User: A tryptophan on a strand stands out in this site on a beta-glucanase from Gammaproteobacteria.

Target sequence: MNKILTFFATALLAIGCSSTLSPQAPATQAPAVLDYGDHTSQTLTTNAWKALIAGNYEHAIKYTEKCAELYEDRARAMQASLKAKAHIDKVHDYWALNDVGTSYFIKGEALTKLGKKNEAVAAYKVVRDELFYAQAWDPKGWFWSPADAAYPKINALSGDF

Starting 65-residue minibinder: QDPEDLENDPRERLTRQRDLMIFFYLNELAKLDPDDPEERAAVEKVFKKGMKKFDKQDKKYLAKQ

Co-folded model of the target and the binder:
């Protein structure tokens, strides 16, 4: 019934099949400076998603790396405090875990699009193996596990040598 | 404002989730065949359902304050 509305963040594989790495032609203007906003993990992760969807993969990676730089230690403490994924009524208490885990998943997505297979696997493995209680919110109105989603991504990248 | 105060505010997080939901919805619409209104209606139905869930959660946190 709603199979066409299953969120396929990776539905744009056709673009990757026909492209070569073609850097954008140099502009006559200085490159855009990334705006980290209020430096919160939710702003950084939101901007990472927007950059990924817009095809700005290098920007997506920079946002995810800033998020991890600022919040990964807090995220790991939250991960260690849990014995299972947090209940929906408590999910926002684990904001750093959720946003850093999501950021590693986004980084994996962006690195895949750039053809950086080994680095993409490394990013996905952080959330799969170390931040596996992270929960990301789907625009359709529920939380999902970036760690669970990383399994098929890693298998596709590692099994295709 | 202290960034961690924003992180600990559930209604602020819901607002950011709403903004991201709108961004994804517009992106999904841009992918659709303009001559296929059935797919458009299905995407709009999912978006409306997501907005109802947001409204319910927002009201819940507002009522706690």
């Amino acid at each position: 019934m709603n199979k066409i509305l299953t969120f396929f963040a990776t539905a744009l594989l056709a673009i990757g099949c026909s492209s070569t790495l073609s850097p954008q032609a140099p502009a006559t203007q200085a490159p855009a400076v990334l705006d980290y906003g209020d430096h919160t993990s939710q702003t950084l992760t939101t901007n990472a998603w927007k950059a990924l969807i817009a095809g700005n993969y290098e920007h997506a990676i920079k946002y995810t790396e800033k998020c991890a730089e600022l919040y990964e230690d807090r995220a790991r403490a939250m991960q260690a405090s849990l014995k299972a994924k947090a209940h929906i009524d408590k999910v926002h208490d684990y904001w750093a875990l959720n946003d850093v885990g999501t950021s590693y998943f986004i980084k994996g997505e962006a690195l895949t699009k750039l053809g950086k297979k080994n680095e993409a696997v490394a990013a996905y493995k952080v959330v799969r193996d170390e931040l596996f209680y992270a929960q990301a919110w789907d625009p359709k109105g529920w939380f999902w596990s970036p760690a669970d989603a990383a399994y098929p991504k890693i298998n596709a990248l590692s099994g295709d040598f | 404002q202290d960034p961690e105060d924003l992180e600990n505010d559930p209604r602020e997080r819901l607002t950011r989730q709403r903004d991201l939901m709108i961004f994804f919805y517009l992106n999904e619409l841009a992918k659709l065949d303009p001559d296929d209104p059935e797919e458009r209606a299905a995407v709009e139905k999912v978006f409306k359902k997501g907005m109802k869930k947001f409204d319910k959660q927002d009201k819940k946190y507002l009522a706690k304050q």

How do the two fit together?

Advisor: That tryptophan is the target's W137, and it meets Q17 on binder helix 2. The same helix reaches the target's D38 and D99 with arginines, and W49 and I53 with hydrophobic side chains. Helix 1 lies near the target's W95, and helix 3 near K140 and G141. All structures here are predictions, and the binding outcomes are computed from their interfaces rather than measured.

User: Take each variant against its parent, the best design so far. What does A42E do in binder helix 3?

Advisor: Predicted binding stays about the same. The alanine only grazes the target's I4, and the glutamate finds no lasting partner, though the binder shifts. Little seems to depend on this side chain, and the parent stays.

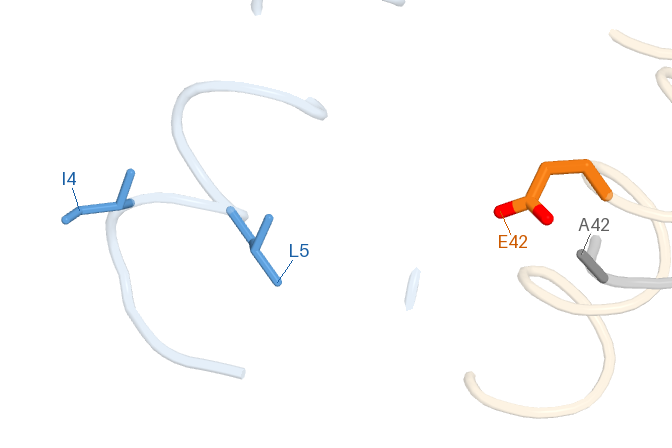
Binder mutation A42E near target I4 and L5, with the old side chain gray, the new one orange and target residues blue. These views use one predicted model apiece and draw its polar contacts as dashes; the discussion ignores those that don't recur across predictions.

User: What about R16I with F23Y, both in helix 2?

Advisor: The pair is predicted to weaken binding and is dropped. In the parent, R16 forms a salt bridge with the target's D38, hydrogen-bonds to T43 and rests against Q42, while F23 lies on the target's K50 and I53. The variant cannot be placed reliably. Isoleucine could make neither of arginine's polar bonds, a plausible cost, but this variant cannot separate the mutations.

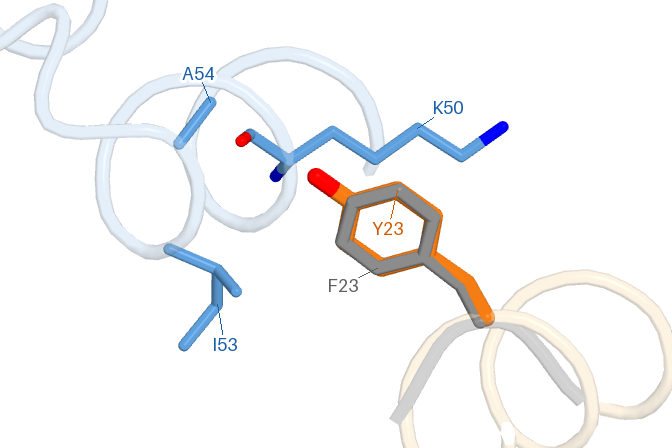
Binder F23Y, with the variant laid onto the parent's pose, beside target K50, I53 and A54.

User: And E4L in helix 1?

Advisor: No real change in binding is predicted, so E4 stays. The glutamate's salt bridge with the target's R74 gives way to leucine lying against the target's W95. One useful contact may simply offset the other.

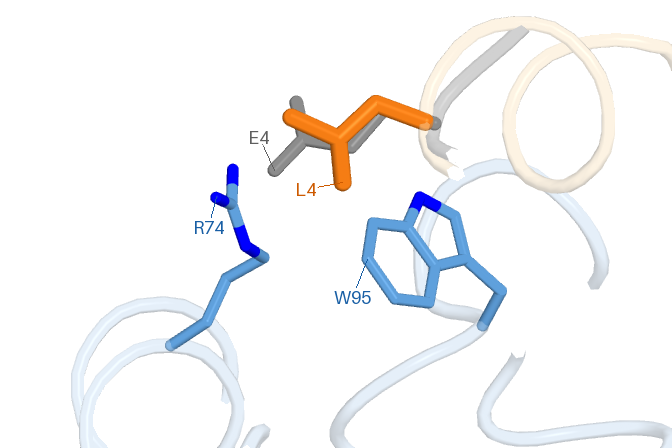
Binder E4L with target R74 and W95.

User: How does N8R fare, further along that helix?

Advisor: It is predicted to strengthen binding greatly, and this variant becomes the parent. The asparagine hydrogen-bonds to the target's W95, whereas the arginine has no consistent target contact. The binder shifts, however, and its F54 comes to rest on the target's W137. The benefit may come from that new seating, which the local contacts do not explain.

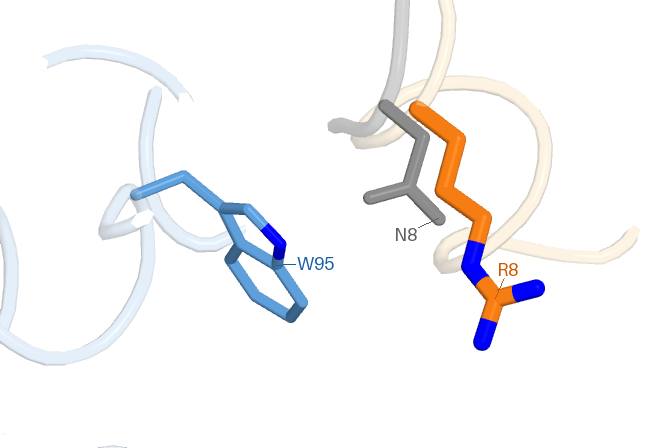
Binder N8R beside target W95.

User: What if its neighbour is shortened with E7D?

Advisor: The prediction is weaker binding, so E7 remains. The glutamate touches the target's T40, S41 and W95 and hydrogen-bonds to S41, including its backbone. Aspartate keeps all that and adds hydrogen bonds to the target's Q42. Both acids sit near the like charge of the target's D99. The contacts do not account for the loss, and extra hydrogen bonds are no guarantee of improvement.

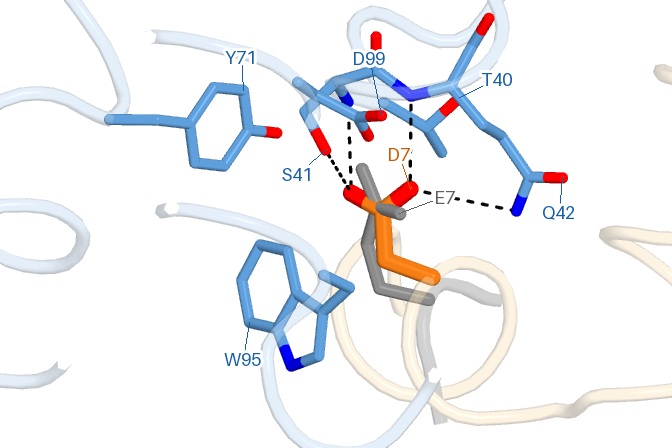
Binder E7D among target T40, S41, Q42, Y71, W95 and D99.

User: What happens with E28R and K31P in helix 2?

Advisor: Together they leave predicted binding roughly level, and neither is kept. Arginine lies against the target's F7, which the glutamate only brushes. Proline meets the target's I15, where the lysine has no regular partner, and the pose moves. Proline tends to disturb helices, so gains and costs could be cancelling.

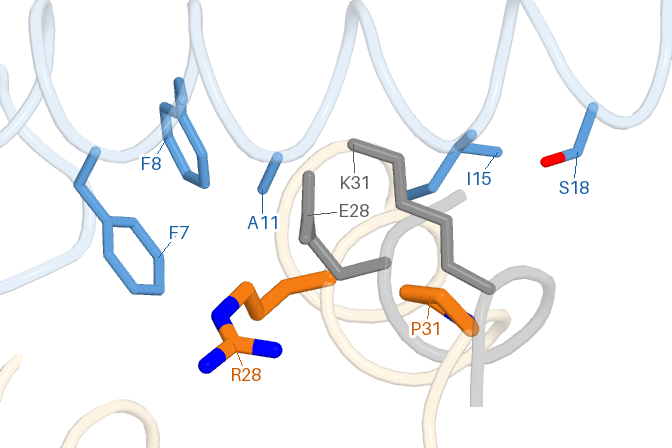
Binder E28R and K31P with target F7, F8, A11, I15 and S18.

User: What does Q17E do?

Advisor: This mutation is predicted to weaken binding sharply and is discarded. Glutamine rests against the target's W137, while the glutamate variant has no dependable placement. The two side chains are almost the same shape, so charge is the likely issue: a carboxylate is costly to withdraw from water against an aromatic ring.

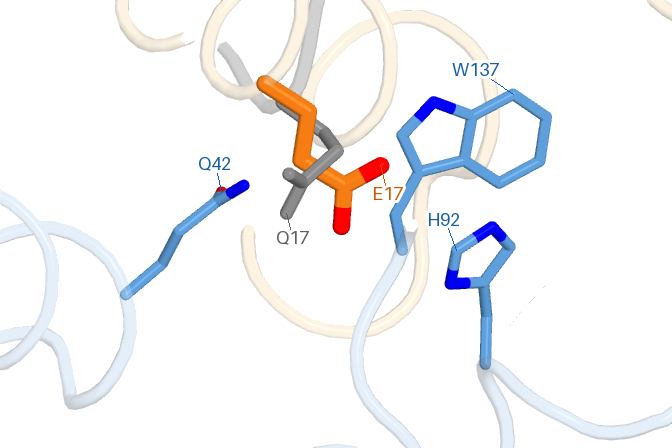
Binder Q17E with target Q42, H92 and W137.

User: And F54Y in helix 3?

Advisor: Predicted binding falls steeply, so the parent keeps F54. The phenylalanine lies on the target's W137, and with tyrosine the binding arrangement becomes uncertain. Tyrosine adds only a hydroxyl, which may lack either room or a hydrogen-bond partner here.

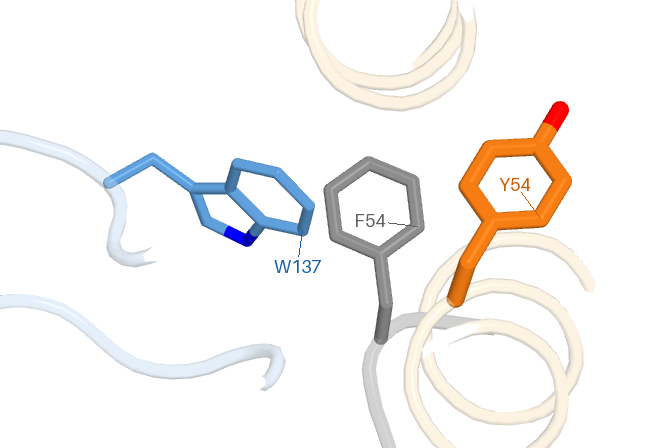
Binder F54Y beside target W137.

User: How about the same exchange nearby, F47Y?

Advisor: It is predicted to weaken binding and is not carried forward. The phenylalanine has no persistent target contact, while tyrosine reaches the target's I4. The binder moves, and its L6 and E7 gain hydrogen bonds to the target's Q42. Those gains do not explain the decline; perhaps the hydroxyl disturbs how the binder's own helices fit together.

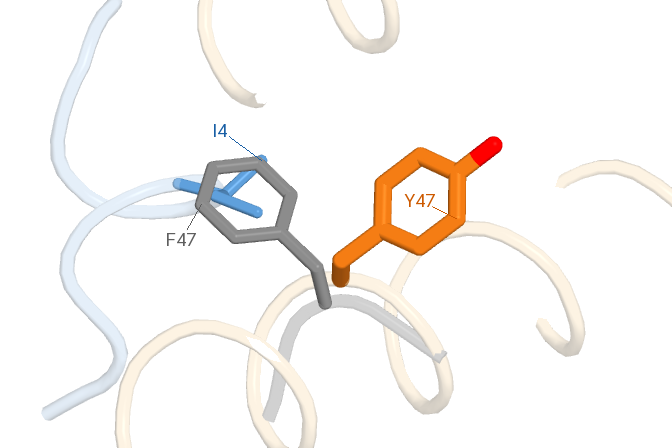
Binder F47Y near target I4, with the parent laid onto the variant's pose.

User: Back in helix 2, what about Q17A?

Advisor: Binding is predicted to weaken, though less than with glutamate, and Q17 stays. Alanine still touches the target's W137, and the binder's Y61 gains a hydrogen bond to the target's H92. A methyl group probably covers less of the ring than glutamine does. Both replacements fit a preference for a longer, uncharged side chain.

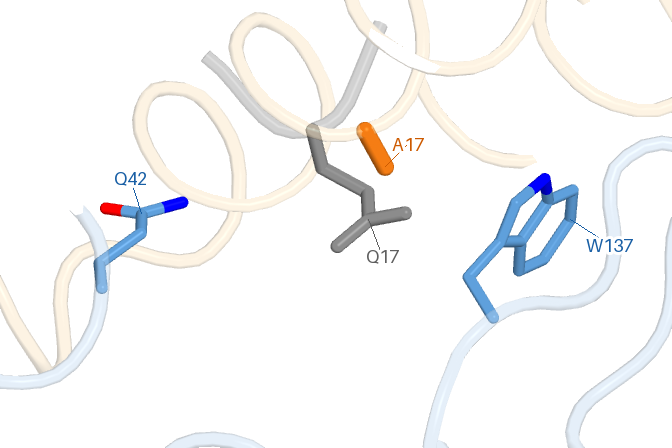
Binder Q17A with target Q42 and W137.

User: What does reversing a helix 2 charge with R11E do?

Advisor: R11E is predicted to strengthen binding and joins N8R in the new parent. Neither side chain holds a contact with the target, although the binder's K53 now reaches the target's W137. The effect looks indirect, possibly through the binder's charge balance, and the contacts leave the cause open.

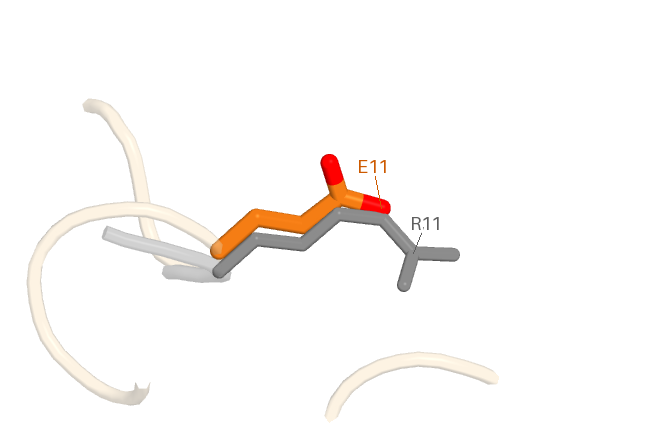
Binder R11E, with no target residue close enough to be drawn.

User: What about F23Y in helix 2 with Q57H in helix 3?

Advisor: Stronger binding is predicted, and both enter the parent. Tyrosine keeps phenylalanine's contacts with the target's K50 and I53. At binder position 57, glutamine touches the target's I88 and hydrogen-bonds to its backbone. Histidine instead lies against I88, W137 and F143 and hydrogen-bonds to H92, all on the target. A flat ring with polar nitrogens suits that mixed patch, but contacts also change elsewhere, and this variant alone cannot assign the credit.

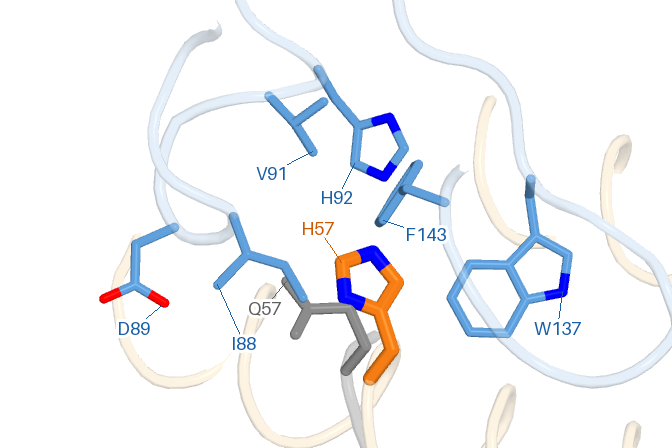
Binder Q57H among target I88, D89, V91, H92, W137 and F143.

User: What follows from Y23E?

Advisor: It is predicted to weaken binding severely, so Y23 stays. Glutamate forms a salt bridge with the target's K50 but gives up the ring's contact with I53. The binder shifts, its Q17 leaving the target's W137 and its F24 leaving W49. Covering I53 and the hydrocarbon stem of K50 appears to be worth more than pairing with the lysine's charge.

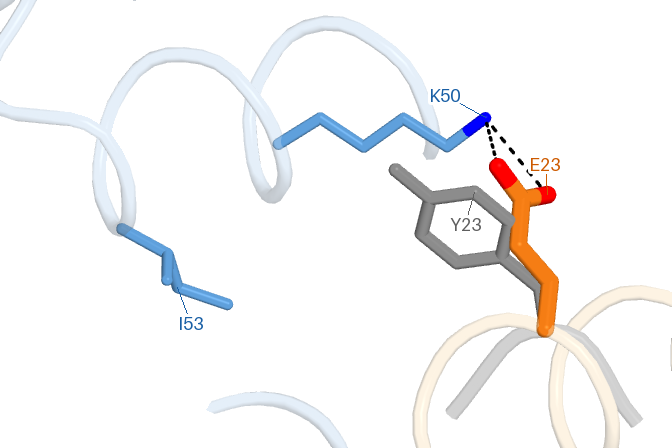
Binder Y23E with target K50 and I53.

User: And R13L in helix 2 with G50D in helix 3?

Advisor: A large loss of binding is predicted, and both are dropped. The parent's R13 forms a salt bridge with the target's D99, lies against Q42, H92 and W95, and has a backbone hydrogen bond to Q42. The binder's G50 just skims the target's W137, P139, K140 and G141. No trustworthy arrangement emerges for the variant. Leucine cannot form the salt bridge and aspartate may crowd a close approach, so either could be responsible.

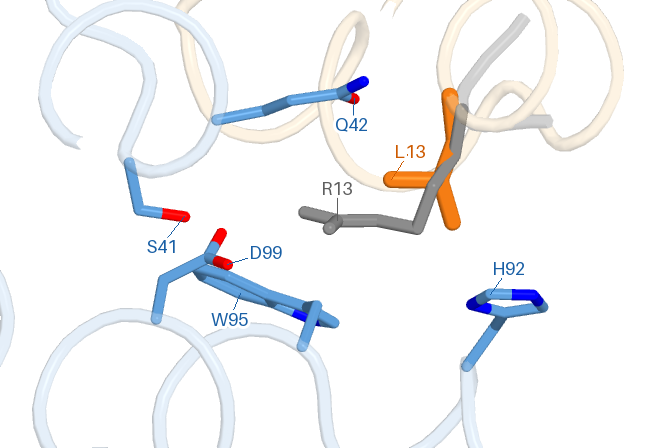
Binder R13L with target S41, Q42, H92, W95 and D99.

User: What does trimming helix 2 with N27A do?

Advisor: Binding is predicted to be essentially unchanged, and the parent stands. Asparagine rests on the target's I53, while alanine hardly reaches it. That contact seems dispensable, perhaps because the binder's Y23 and F24 also cover I53.

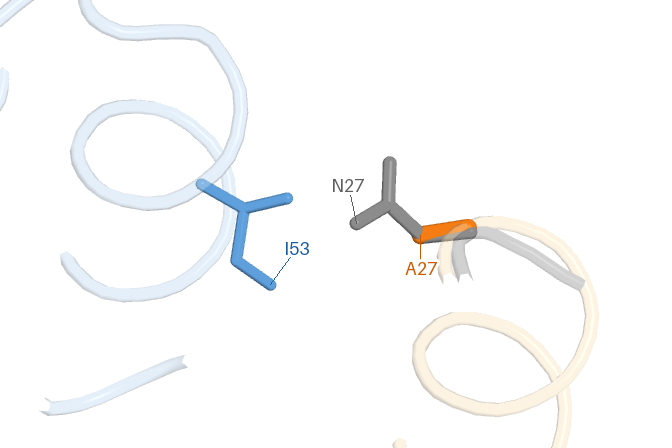
Binder N27A beside target I53.

User: How does R13E fare?

Advisor: This reversal is predicted to weaken binding drastically, so R13 is retained. Of arginine's target partners, glutamate keeps only Q42, losing H92, W95 and the salt bridge to D99. The pose shifts, and the binder's E7 loses its hydrogen bonds to the target's S41. The arginine probably offsets the neighbouring negative charges of binder E7 and target D99, whereas glutamate adds to them.

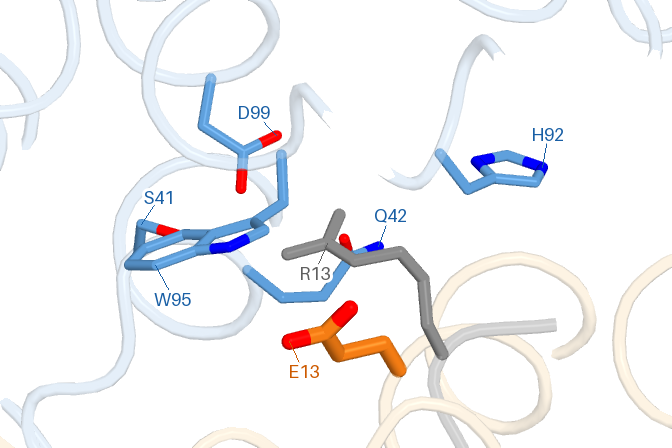
Binder R13E with target S41, Q42, H92, W95 and D99.

User: What if Y23F restores the original ring?

Advisor: Predicted binding holds about steady, and the parent keeps tyrosine. Either ring lies on the target's K50 and I53, so the hydroxyl seems unimportant. Since this variant retains H57, it points to Q57H as the source of that pair's predicted gain. It also suggests that R16I caused the loss in its own pairing with F23Y, although that involves a different parent.

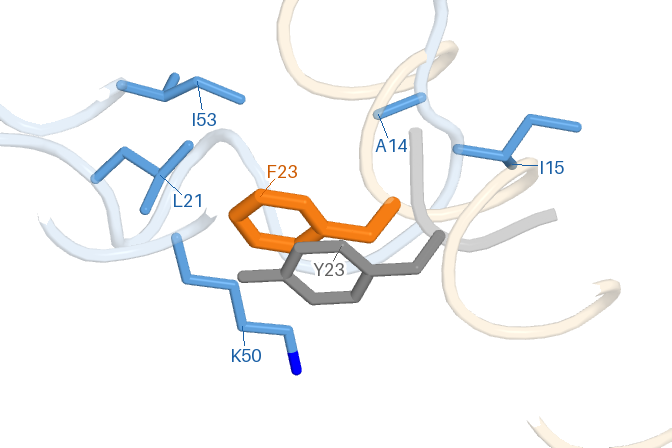
Binder Y23F with target A14, I15, L21, K50 and I53.

User: And F24L next door?

Advisor: F24L is predicted to weaken binding and is set aside. Phenylalanine spans the target's W49, I53 and P139. Leucine keeps P139 and touches the target's F8, but loses W49 and I53. Hydrophobicity alone seems insufficient, with the broader ring needed to bridge this surface.

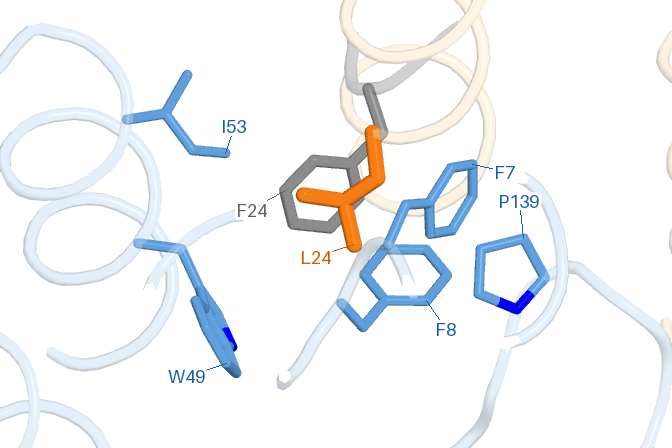
Binder F24L with target F7, F8, W49, I53 and P139.

User: What about M21W with N27H, both in helix 2?

Advisor: The two are predicted to weaken binding greatly and are not kept. Methionine touches the target's W137 and P139, but tryptophan retains only P139. Histidine meets the target's I53 as asparagine does. Elsewhere, the binder's R13 loses the target's W95 and its salt bridge to D99. The bulky tryptophan may fit poorly where flexible methionine adapts, though neither mutation is tested alone.

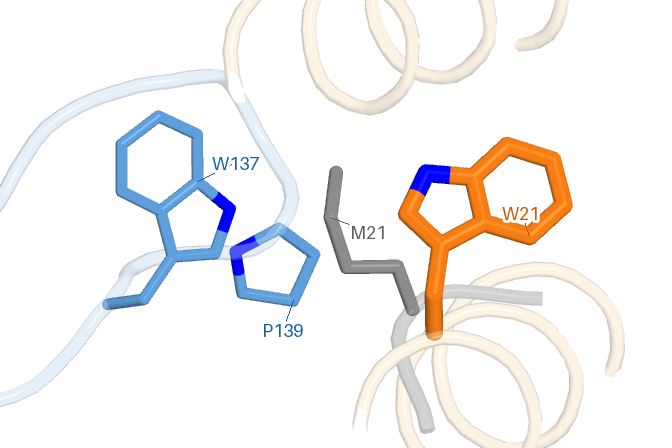
Binder M21W with target W137 and P139.

User: Which design comes out best overall?

Advisor: The one carrying N8R, R11E, F23Y and Q57H. Its interface is modelled with confidence, and it is predicted to bind far more strongly than the starting design.

Final sequence: QDPEDLERDPEERLTRQRDLMIYFYLNELAKLDPDDPEERAAVEKVFKKGMKKFDKHDKKYLAKQ

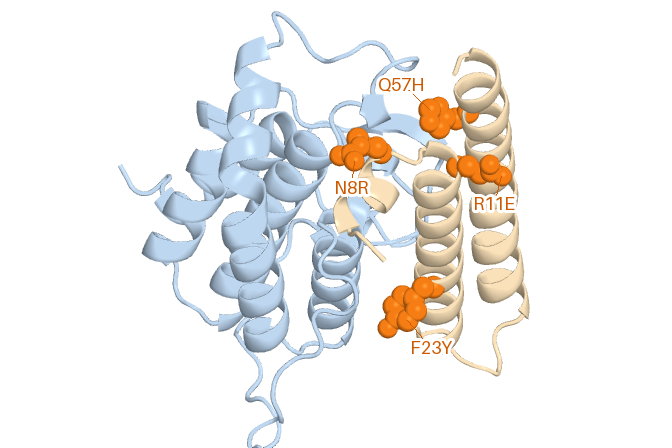
The whole final complex, with the target pale blue, the binder pale orange and side chains that differ from the start as orange spheres.

User: So what does this target want from a binder?

Advisor: The predictions favor surrounding the target's W137 with uncharged side chains: the binder's Q17, F54, H57 and probably M21, with H57 also hydrogen-bonding to the target's H92. Over the target's W49, K50 and I53, they favor aromatic rings, either phenylalanine or tyrosine at binder position 23 and phenylalanine at 24. On the polar side, they favor binder R13 against target D99, probably binder R16 against target D38, and glutamate over aspartate at binder position 7. The binder's R8 and E11 seem to help indirectly, while its positions 4, 27 and 42 tolerate the single mutations tried.

The predictions argue against glutamate at binder positions 13, 17 and 23, tyrosine at 47 and 54, and smaller side chains at 17 and 24, even when such a mutation brings a new salt bridge or hydrogen bond.